# Side-chain swaps in a nanobody modelled against a Methanomicrobiales acylphosphatase

Target, an acylphosphatase from Methanomicrobiales: MKTVEIKITGRVQGIGMRNCIRHLAGKLNIRGEVMNLPDGAVRIVATLDPILLDKFISTIYGCPRALIKDIETAEIQTRSFREFSILKTDD

Starting nanobody: QVKLEESGGGLVQAGRSLRLSCAASEHLSRFIVLGWFRQAPGKERESVAVISLFDDIPSYADSVKGRFTISRDNAKKTLYLQMNSLKPEDTAVYYCAALRPGSRRWDSWGQGTQVTVSS

A model of the two together, with the target as the first chain:
């Protein structure tokens, strides 16, 4: 298991993106969190088997109404999560 | 270098149908996401239909849901967009695009095919 930070840029806020990502993470049994950032991006922290990363990214591109410009990923220090949660930007 | 080539565009009367094709230079299983985009004059390019190759589940823009169907034929290395009940607002250049494993942006694009819908 690895923990990855995922930053999604584009027209990705105000369109149900966080709920879509939570749903997709649930289908893949991925734990973590997602939040809107002040710069208009969406940030995910996910703890997953690295084999699932491309699959997770692939299904995120299927979120309706999103216009994704770019996705950045980085491995970060491993964290444990009980579920996949939506966080507010000031959390 | 992956090459994508769209075909099947043209002038069509509102209410009619077109099927767009996108021929790839590689087998489609070499990708993780395939999609159709469109750009109308004076507007930003927008996503029309996207399909994840892991679960084969398509997603559609609200403006085309129920009218457009994305599909593929792996043997022919071809992605399709079936466009039914066409409207003048569907007038645009249509592009196919692909995402390779490890890529984090649409990294392969076709040159586009014009679709013009007259009333």
């Amino acid at each position: 298991m690895k923990t990855v930070e995922i930053k999604i840029t584009g027209r990705v806020q105000g369109i149900g993106m966080r709920n879509c990502i939570r749903h997709l993470a649930g289908k893949l049994n991925i734990r973590g969190e997602v939040m809107n950032l002040p710069d208009g991006a969406v940030r995910i922290v996910a703890t997953l088997d690295p084999i699932l990363l491309d699959k997770f990214i692939s299904t995120i591109y299927g979120c309706p109404r999103a216009l994704i410009k770019d996705i950045e990923t980085a491995e970060i220090q491993t964290r444990s999560f009980r579920e996949f949660s939506i966080l507010k930007t000031d959390d | 270098q992956v090459k994508l080539e769209e075909s099947g565009g043209g002038l069509v009367q509102a209410g009619r149908s077109l099927r767009l094709s996108c021929a790839a230079s590689e087998h489609l299983s070499r990708f993780i996401v395939l999609g159709w985009f469109r750009q109308a004059p004076g507007k930003e390019r927008e996503s029309v239909a996207v399909i994840s190759l892991f679960d084969d589940i398509p997603s559609y823009a609200d403006s085309v849901k129920g009218r457009f169907t994305i599909s593929r034929d792996n043997a022919k290395k071809t992605l399709y967009l079936q466009m039914n009940s066409l409207k003048p607002e569907d007038t645009a250049v249509y592009y196919c695009a692909a995402l390779r494993p490890g890529s984090r942006r649409w990294d392969s694009w076709g040159q586009g095919t014009q679709v013009t819908v007259s009333s």

The site centred on a target helix bearing Asp54, Lys55, Ser58, Tyr61 and Gly62, and extended to the following loop and strand. In the starting model, nanobody Val33, Val50, Leu99 and Trp106 gathered around target Tyr61, while CDR2 lay along the helix and CDR3 reached the acidic target residues Asp54 and Asp70.

Every structure and outcome described here was computed, and none was measured. Each mutant was compared with its parent, the best design up to that point. Residues are numbered sequentially along each chain, without an antibody scheme, and belong to the nanobody unless marked as the target's.

(1) Ile57→Ser/Arg100→Lys altered a CDR2 and a CDR3 residue, neither in steady contact with the target. The mutant came out behind in the prediction. It could not be placed reliably on the target, and the parent's contacts do not explain why.

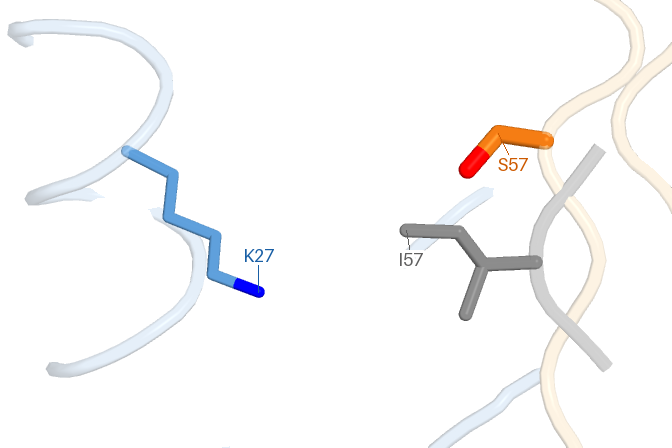
Ile57→Ser near target Lys27, with the old side chain gray, the new one orange and target residues blue, as in all close-ups. In every panel, a dashed line is a polar contact in that particular model; the discussion ignores those that don't recur across predictions.

(2) Phe54→Tyr/Gly102→Ala changed a CDR2 ring resting on target Lys55 and a CDR3 glycine whose backbone hydrogen-bonded to target Asp54. The prediction put this mutant far behind, with no dependable binding mode. Glycine permits backbone shapes that other residues resist, so alanine may have strained the loop, although the added hydroxyl could also have been responsible.

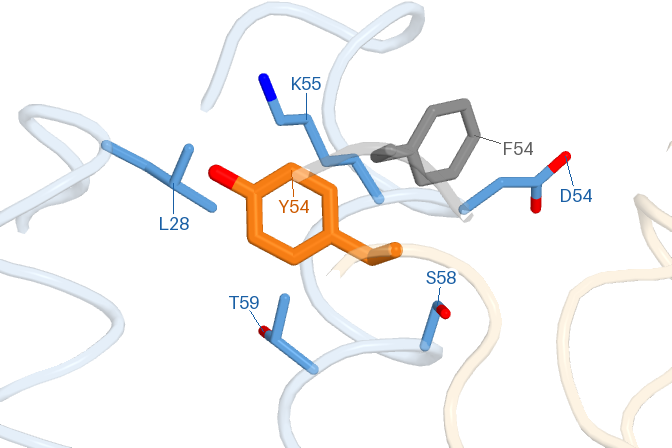
Phe54→Tyr beside target Asp54, Lys55, Ser58 and Thr59.

(3) Ser52→Thr/Phe54→Leu/Asp55→Thr lay entirely in CDR2. Ser52 hydrogen-bonded to target Ser58, Phe54 leaned on target Lys55, and Asp55 grazed target Thr59. The result was a large predicted setback and an uncertain pose. Threonine keeps a hydroxyl but adds a methyl group that may have crowded the helix, and leucine offers the lysine chain no flat face.

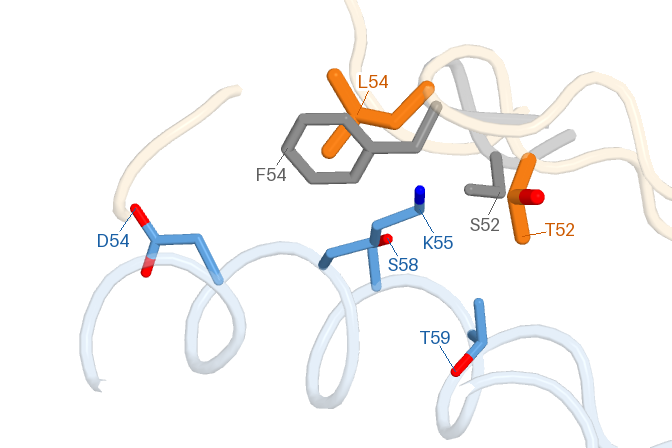
Phe54→Leu/Ser52→Thr with target Asp54, Lys55, Ser58 and Thr59.

(4) Arg104→Tyr/Trp106→Ala replaced two large CDR3 side chains. Arg104 formed a salt bridge with target Asp54, lay against target Ile57, Ile71 and Thr73, and made backbone hydrogen bonds involving target Tyr61 and Ile71; Trp106 rested on target Tyr61. This mutant fell behind in the prediction. No clear pose emerged, plausibly because it gave up both a positive charge and a broad aromatic surface.

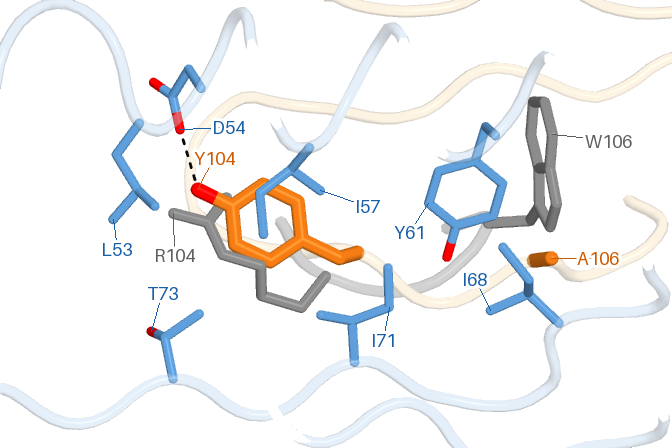
Arg104→Tyr/Trp106→Ala among target Asp54, Ile57, Tyr61, Ile71 and Thr73.

(5) Ile57→Glu/Ser59→Leu/Arg104→Tyr combined the same arginine swap with two in CDR2. Ile57 had no lasting partner, whereas Ser59 sat against target Gly62 and hydrogen-bonded to its backbone. The parent stayed ahead in the prediction, and the mutant's placement was unresolved. Leucine cannot make the serine's hydrogen bond, nor tyrosine the arginine's salt bridge, and either loss may have mattered.

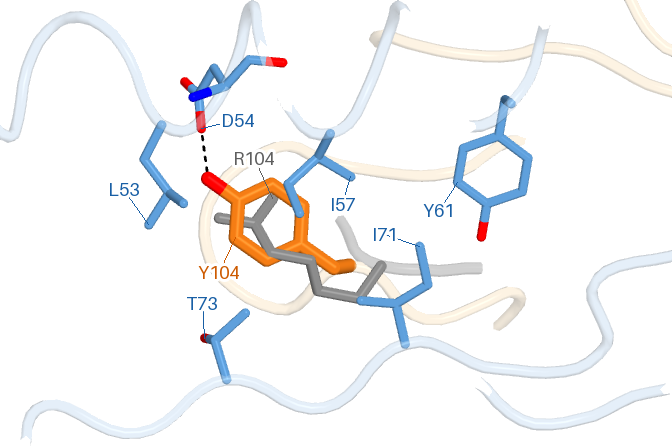
Arg104→Tyr with target Asp54, Ile57, Tyr61, Ile71 and Thr73.

(6) Ser59→Met/Gly102→His enlarged two small residues, which hydrogen-bonded to target Gly62 and Asp54 respectively. In the prediction the mutant trailed by a wide margin and found no convincing position. Both old residues approached the target closely, so there may have been little room for bulk.

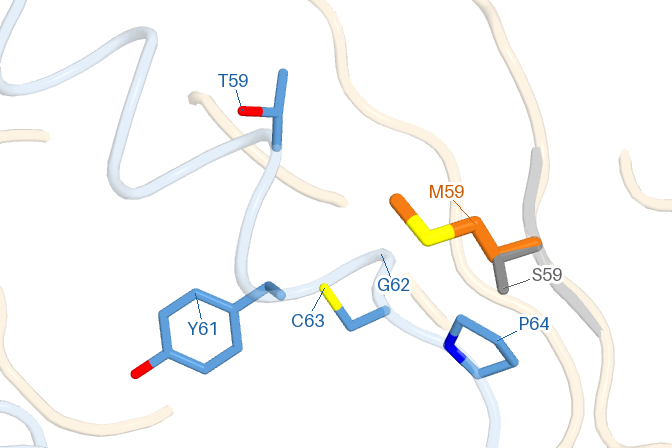
Ser59→Met, laid onto the parent's pose, near target Tyr61, Gly62, Cys63 and Pro64.

(7) Leu53→Val/Ile57→Leu/Ser59→Tyr changed a residue that brushed target Ser58, one without a steady contact, and the serine at target Gly62. It came out far behind in the prediction, without a trustworthy pose. The first two swaps were chemically mild, which casts suspicion on a large ring at the end of the target helix, though that swap was not tested alone.

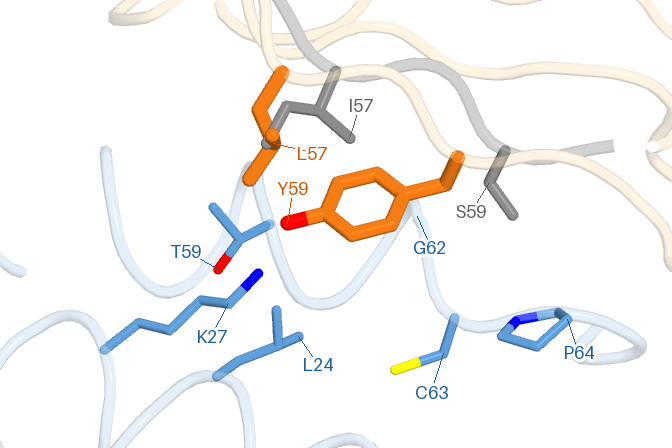
Ser59→Tyr/Ile57→Leu near target Lys27, Thr59, Gly62 and Pro64.

(8) Leu53→Ile/Ile57→Ser/Asp107→His involved residues with little hold on the target: Leu53 skimmed target Ser58, and the others, in CDR2 and CDR3, touched nothing consistently. The mutant came out far ahead in the prediction and became the parent. Ser57 now sat against target Gly62, Ile53 still skimmed target Ser58, and His107 stayed clear. Ser59 gained a hydrogen bond to the backbone of target Ala66, while Ile32 stopped packing on target Ser58 and Arg104 lost its backbone pairing with target Ile71. A smaller residue at 57 may have let CDR2 settle closer, but the same swap was part of mutant 1, so its companions evidently mattered.

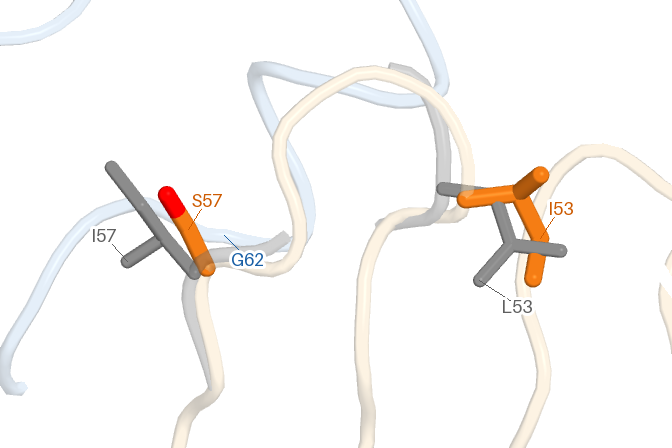
Ile57→Ser/Leu53→Ile with target Gly62, the old binder laid onto the new pose.

(9) Ile32→His/Pro58→Asn affected a CDR1 residue that lay against target Asp54 and hydrogen-bonded through its backbone to target Ser58, and a CDR2 proline just reaching target Gly62. The mutant dropped far behind the new parent in the prediction. Its pose was undetermined; a polar ring may have fitted poorly in the isoleucine's place, or CDR2 may have been reshaped.

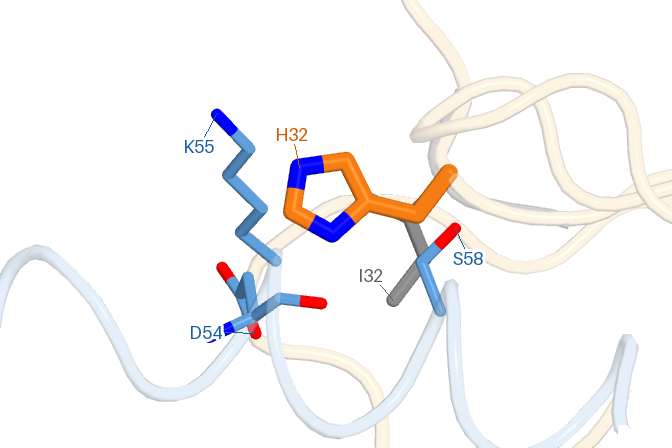
Ile32→His, laid onto the parent's pose, beside target Asp54, Lys55 and Ser58.

(10) Val33→Thr/Ile53→Pro/Gly102→Asp spanned all three CDRs. Val33 nestled against target Ser58 and Tyr61, Ile53 lightly touched target Ser58, and Gly102 hydrogen-bonded to target Asp54. The prediction left this mutant a long way behind, with no settled pose. Each swap carried a risk: a hydroxyl in a nonpolar contact, a constrained backbone, and a negative charge beside a target aspartate.

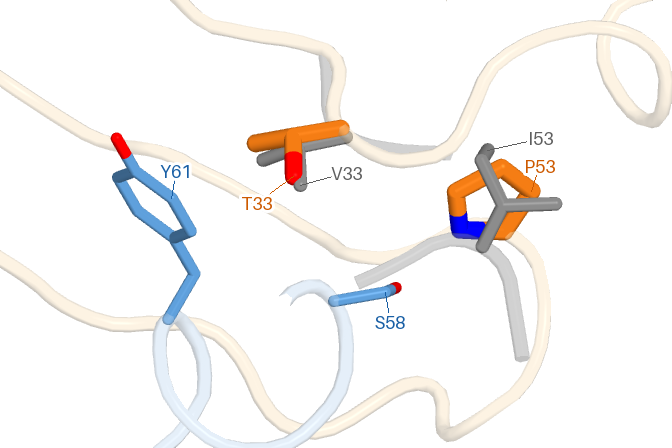
Val33→Thr/Ile53→Pro, laid onto the parent's pose, with target Ser58 and Tyr61.

(11) Ser52→Met/Asp55→Lys/Arg105→Ile came next. In this parent, Ser52 hydrogen-bonded to both the side chain and backbone of target Ser58, Asp55 rested on target Thr59, and Arg105 had no steady partner. The mutant finished far behind in the prediction and could not be positioned with confidence. Methionine lacks the hydroxyl and may have been too long, while the charge changes were further possible causes.

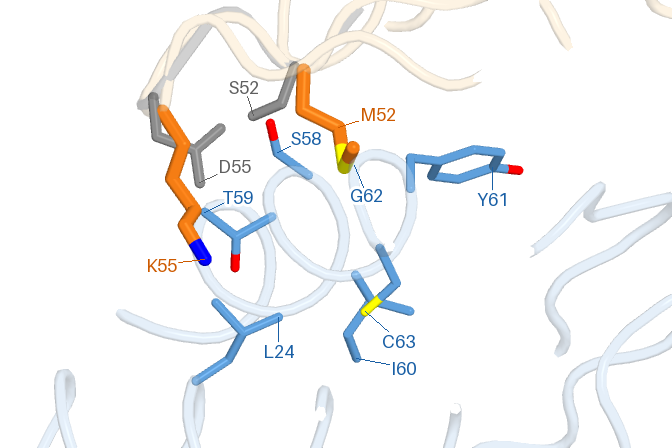
Ser52→Met/Asp55→Lys, laid onto the parent's pose, near target Ser58, Thr59, Tyr61 and Gly62.

(12) Ser52→Asn/Arg105→Gly/Trp106→Tyr exchanged the serine bonded to target Ser58, the unpaired arginine and the tryptophan on target Tyr61. Here the parent kept a large predicted lead. The mutant had no well-defined pose, perhaps because asparagine presents its polar atoms differently and tyrosine covers less surface, or because glycine loosened CDR3.

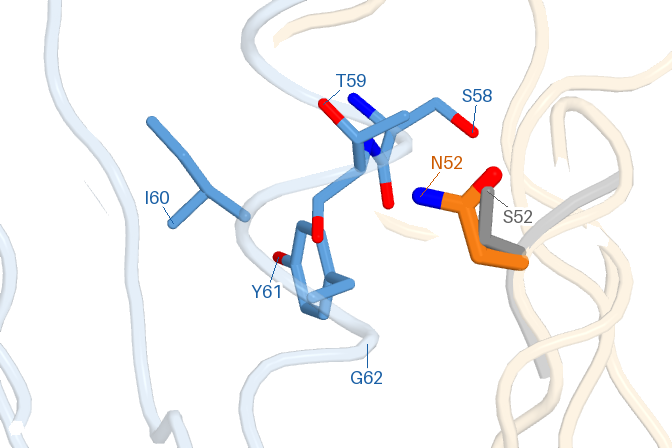
Ser52→Asn, laid onto the parent's pose, near target Ser58, Thr59, Tyr61 and Gly62.

(13) Ser57→Arg/Ser59→Asp/Arg104→Lys replaced the serines at target Gly62 and Ala66, along with the arginine that paired with target Asp54 and lay on target Thr73. This combination came out far behind in the prediction, its placement unclear. Lysine preserves the charge but has shorter reach, and aspartate cannot normally donate a hydrogen bond as serine does. Arginine at 57 may also have been too bulky.

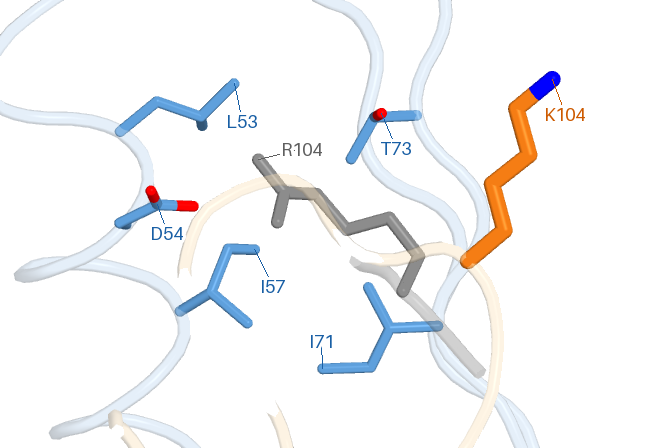
Arg104→Lys, laid onto the parent's pose, among target Asp54, Ile57, Ile71 and Thr73.

(14) Val33→Ala/Ser52→Gly/Asp55→Asn shortened two residues contacting target Ser58, the valine also touching target Tyr61, and neutralised the aspartate on target Thr59. The predicted deficit was large. No reliable complex was obtained, and since nothing had grown appreciably, lost packing or hydrogen bonding seemed likelier than crowding.

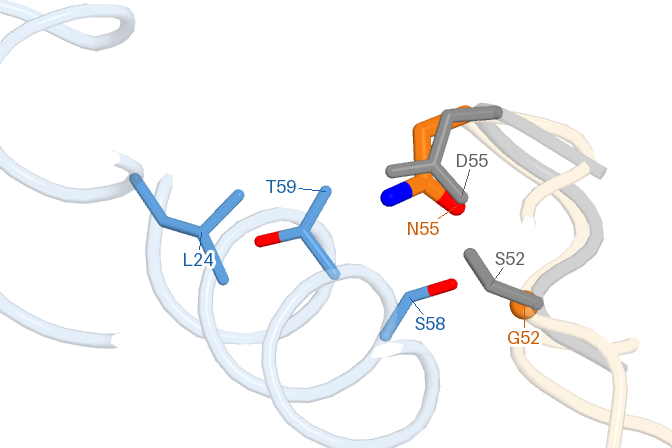
Asp55→Asn/Ser52→Gly near target Leu24, Ser58 and Thr59.

(15) Ser52→Ala/Ser57→Glu removed the hydroxyl bonded to target Ser58 and lengthened the residue against target Gly62. Once more the mutant was far behind in the prediction, with an ambiguous pose. Alanine should fit wherever serine does, which points to the missing hydroxyl, the new glutamate, or both.

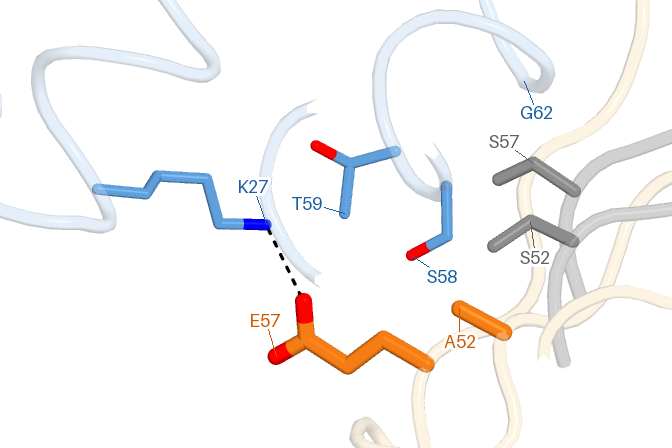
Ser52→Ala/Ser57→Glu with target Lys27, Ser58, Thr59 and Gly62.

(16) Ser52→Gln/His107→Asp changed the partner of target Ser58 and restored the original residue at a position without steady contact. The prediction placed it far behind the parent, and no credible pose was found. Glutamine was probably too long to reproduce the serine's bonds, but the reversion undid part of mutant 8 and may have contributed.

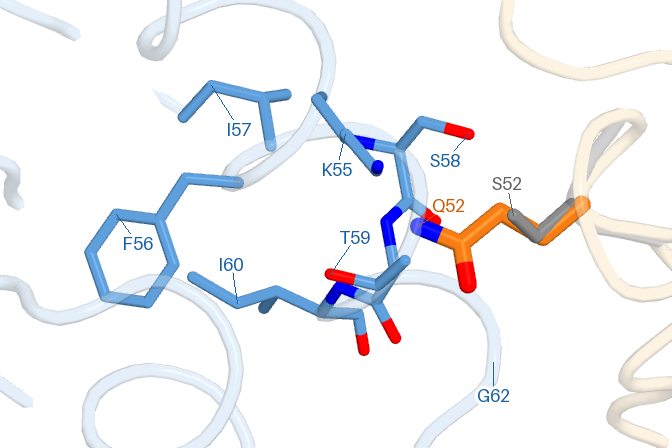
Ser52→Gln, laid onto the parent's pose, along the target helix from Lys55 to Gly62.

(17) Pro58→Thr/Arg105→Lys altered the proline that grazed target Gly62 and the arginine that lacked a steady partner. This mutant came out ahead in the prediction, and both swaps were carried forward. Lys105 formed a salt bridge with target Asp70, as Arg105 had in the starting design, and Thr58 lightly touched target Gly62 and Pro64. The recovered charge pair is a plausible reason, although replacing the proline could also have relaxed CDR2.

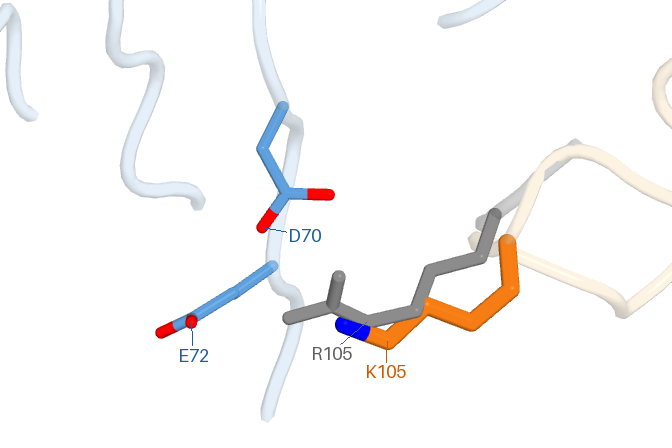
Arg105→Lys beside target Asp70 and Glu72.

(18) Ile32→Ala/Ser52→Gly/Asp55→Ala trimmed three residues. Ile32 lay on target Asp54 with a backbone hydrogen bond to target Ser58, Ser52 also bonded to target Ser58, and Asp55 brushed target Thr59. The mutant ended far behind in the prediction. Ala32 only packed against target Ser58, and Gly52 and Ala55 had no steady contacts. Val33, Val50 and Phe54 lost their packing on target Ser58, Tyr61 and Lys55 respectively. Ser57 and Ser59 gained hydrogen bonds to the backbone of target Gly62 and Arg65, with Ser59 also resting on that arginine, but these apparently did not make up for the weaker grip on the helix.

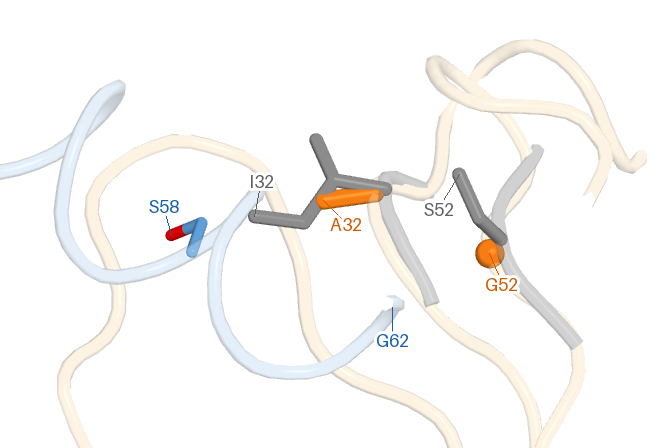
Ile32→Ala/Ser52→Gly with target Ser58 and Gly62, the old binder laid onto the new pose.

Mutant 17 was the best design overall. It carried Leu53→Ile/Ile57→Ser/Pro58→Thr/Arg105→Lys/Asp107→His, had a confidently modelled interface, and came out far ahead of the starting nanobody in the prediction.

Final nanobody: QVKLEESGGGLVQAGRSLRLSCAASEHLSRFIVLGWFRQAPGKERESVAVISIFDDSTSYADSVKGRFTISRDNAKKTLYLQMNSLKPEDTAVYYCAALRPGSRKWHSWGQGTQVTVSS

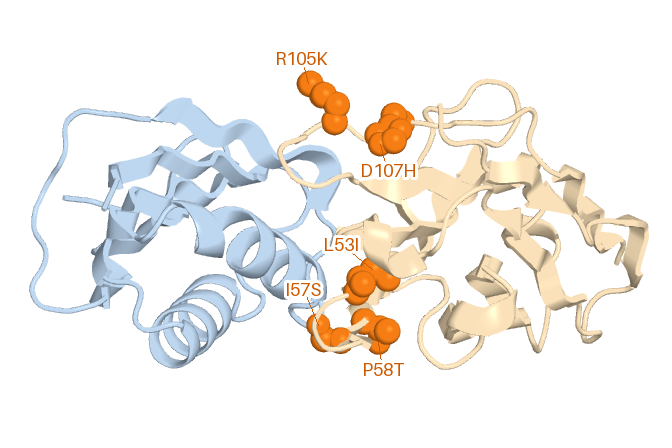
The final complex, with the target pale blue, the nanobody pale orange and the side chains that differ from the start as orange spheres.

Because every mutant combined swaps, preferences at single positions remain inferences. The predictions favored a nonpolar cradle of Val33, Val50, Leu99 and Trp106 around target Tyr61, with Ile32 against target Asp54 and Phe54 against target Lys55 and Ser58. They also favored small hydroxyl-bearing residues along CDR2: Ser52 bonded to target Ser58, Ser57 close to target Gly62, and Ser59 bonded to the backbone of target Cys63 and Ala66. Target Asp54 was met by Arg104 and the backbone of Gly102, and target Asp70 by Lys105. At the rim, framework Ser47 and Ala61 rested on target Leu67 and Asp62 paired with target Arg11, though these positions were never varied.

The predictions disfavored every mutant that replaced Ser52, whether with something larger or smaller, and every one that changed Ser59, Gly102 or Arg104. The same held for those altering Ile32, Val33, Phe54, Asp55 or Trp106. On this target, they favored keeping that core, avoiding bulk where the loops run close to the helix, and making modest swaps at loosely engaged neighbouring positions.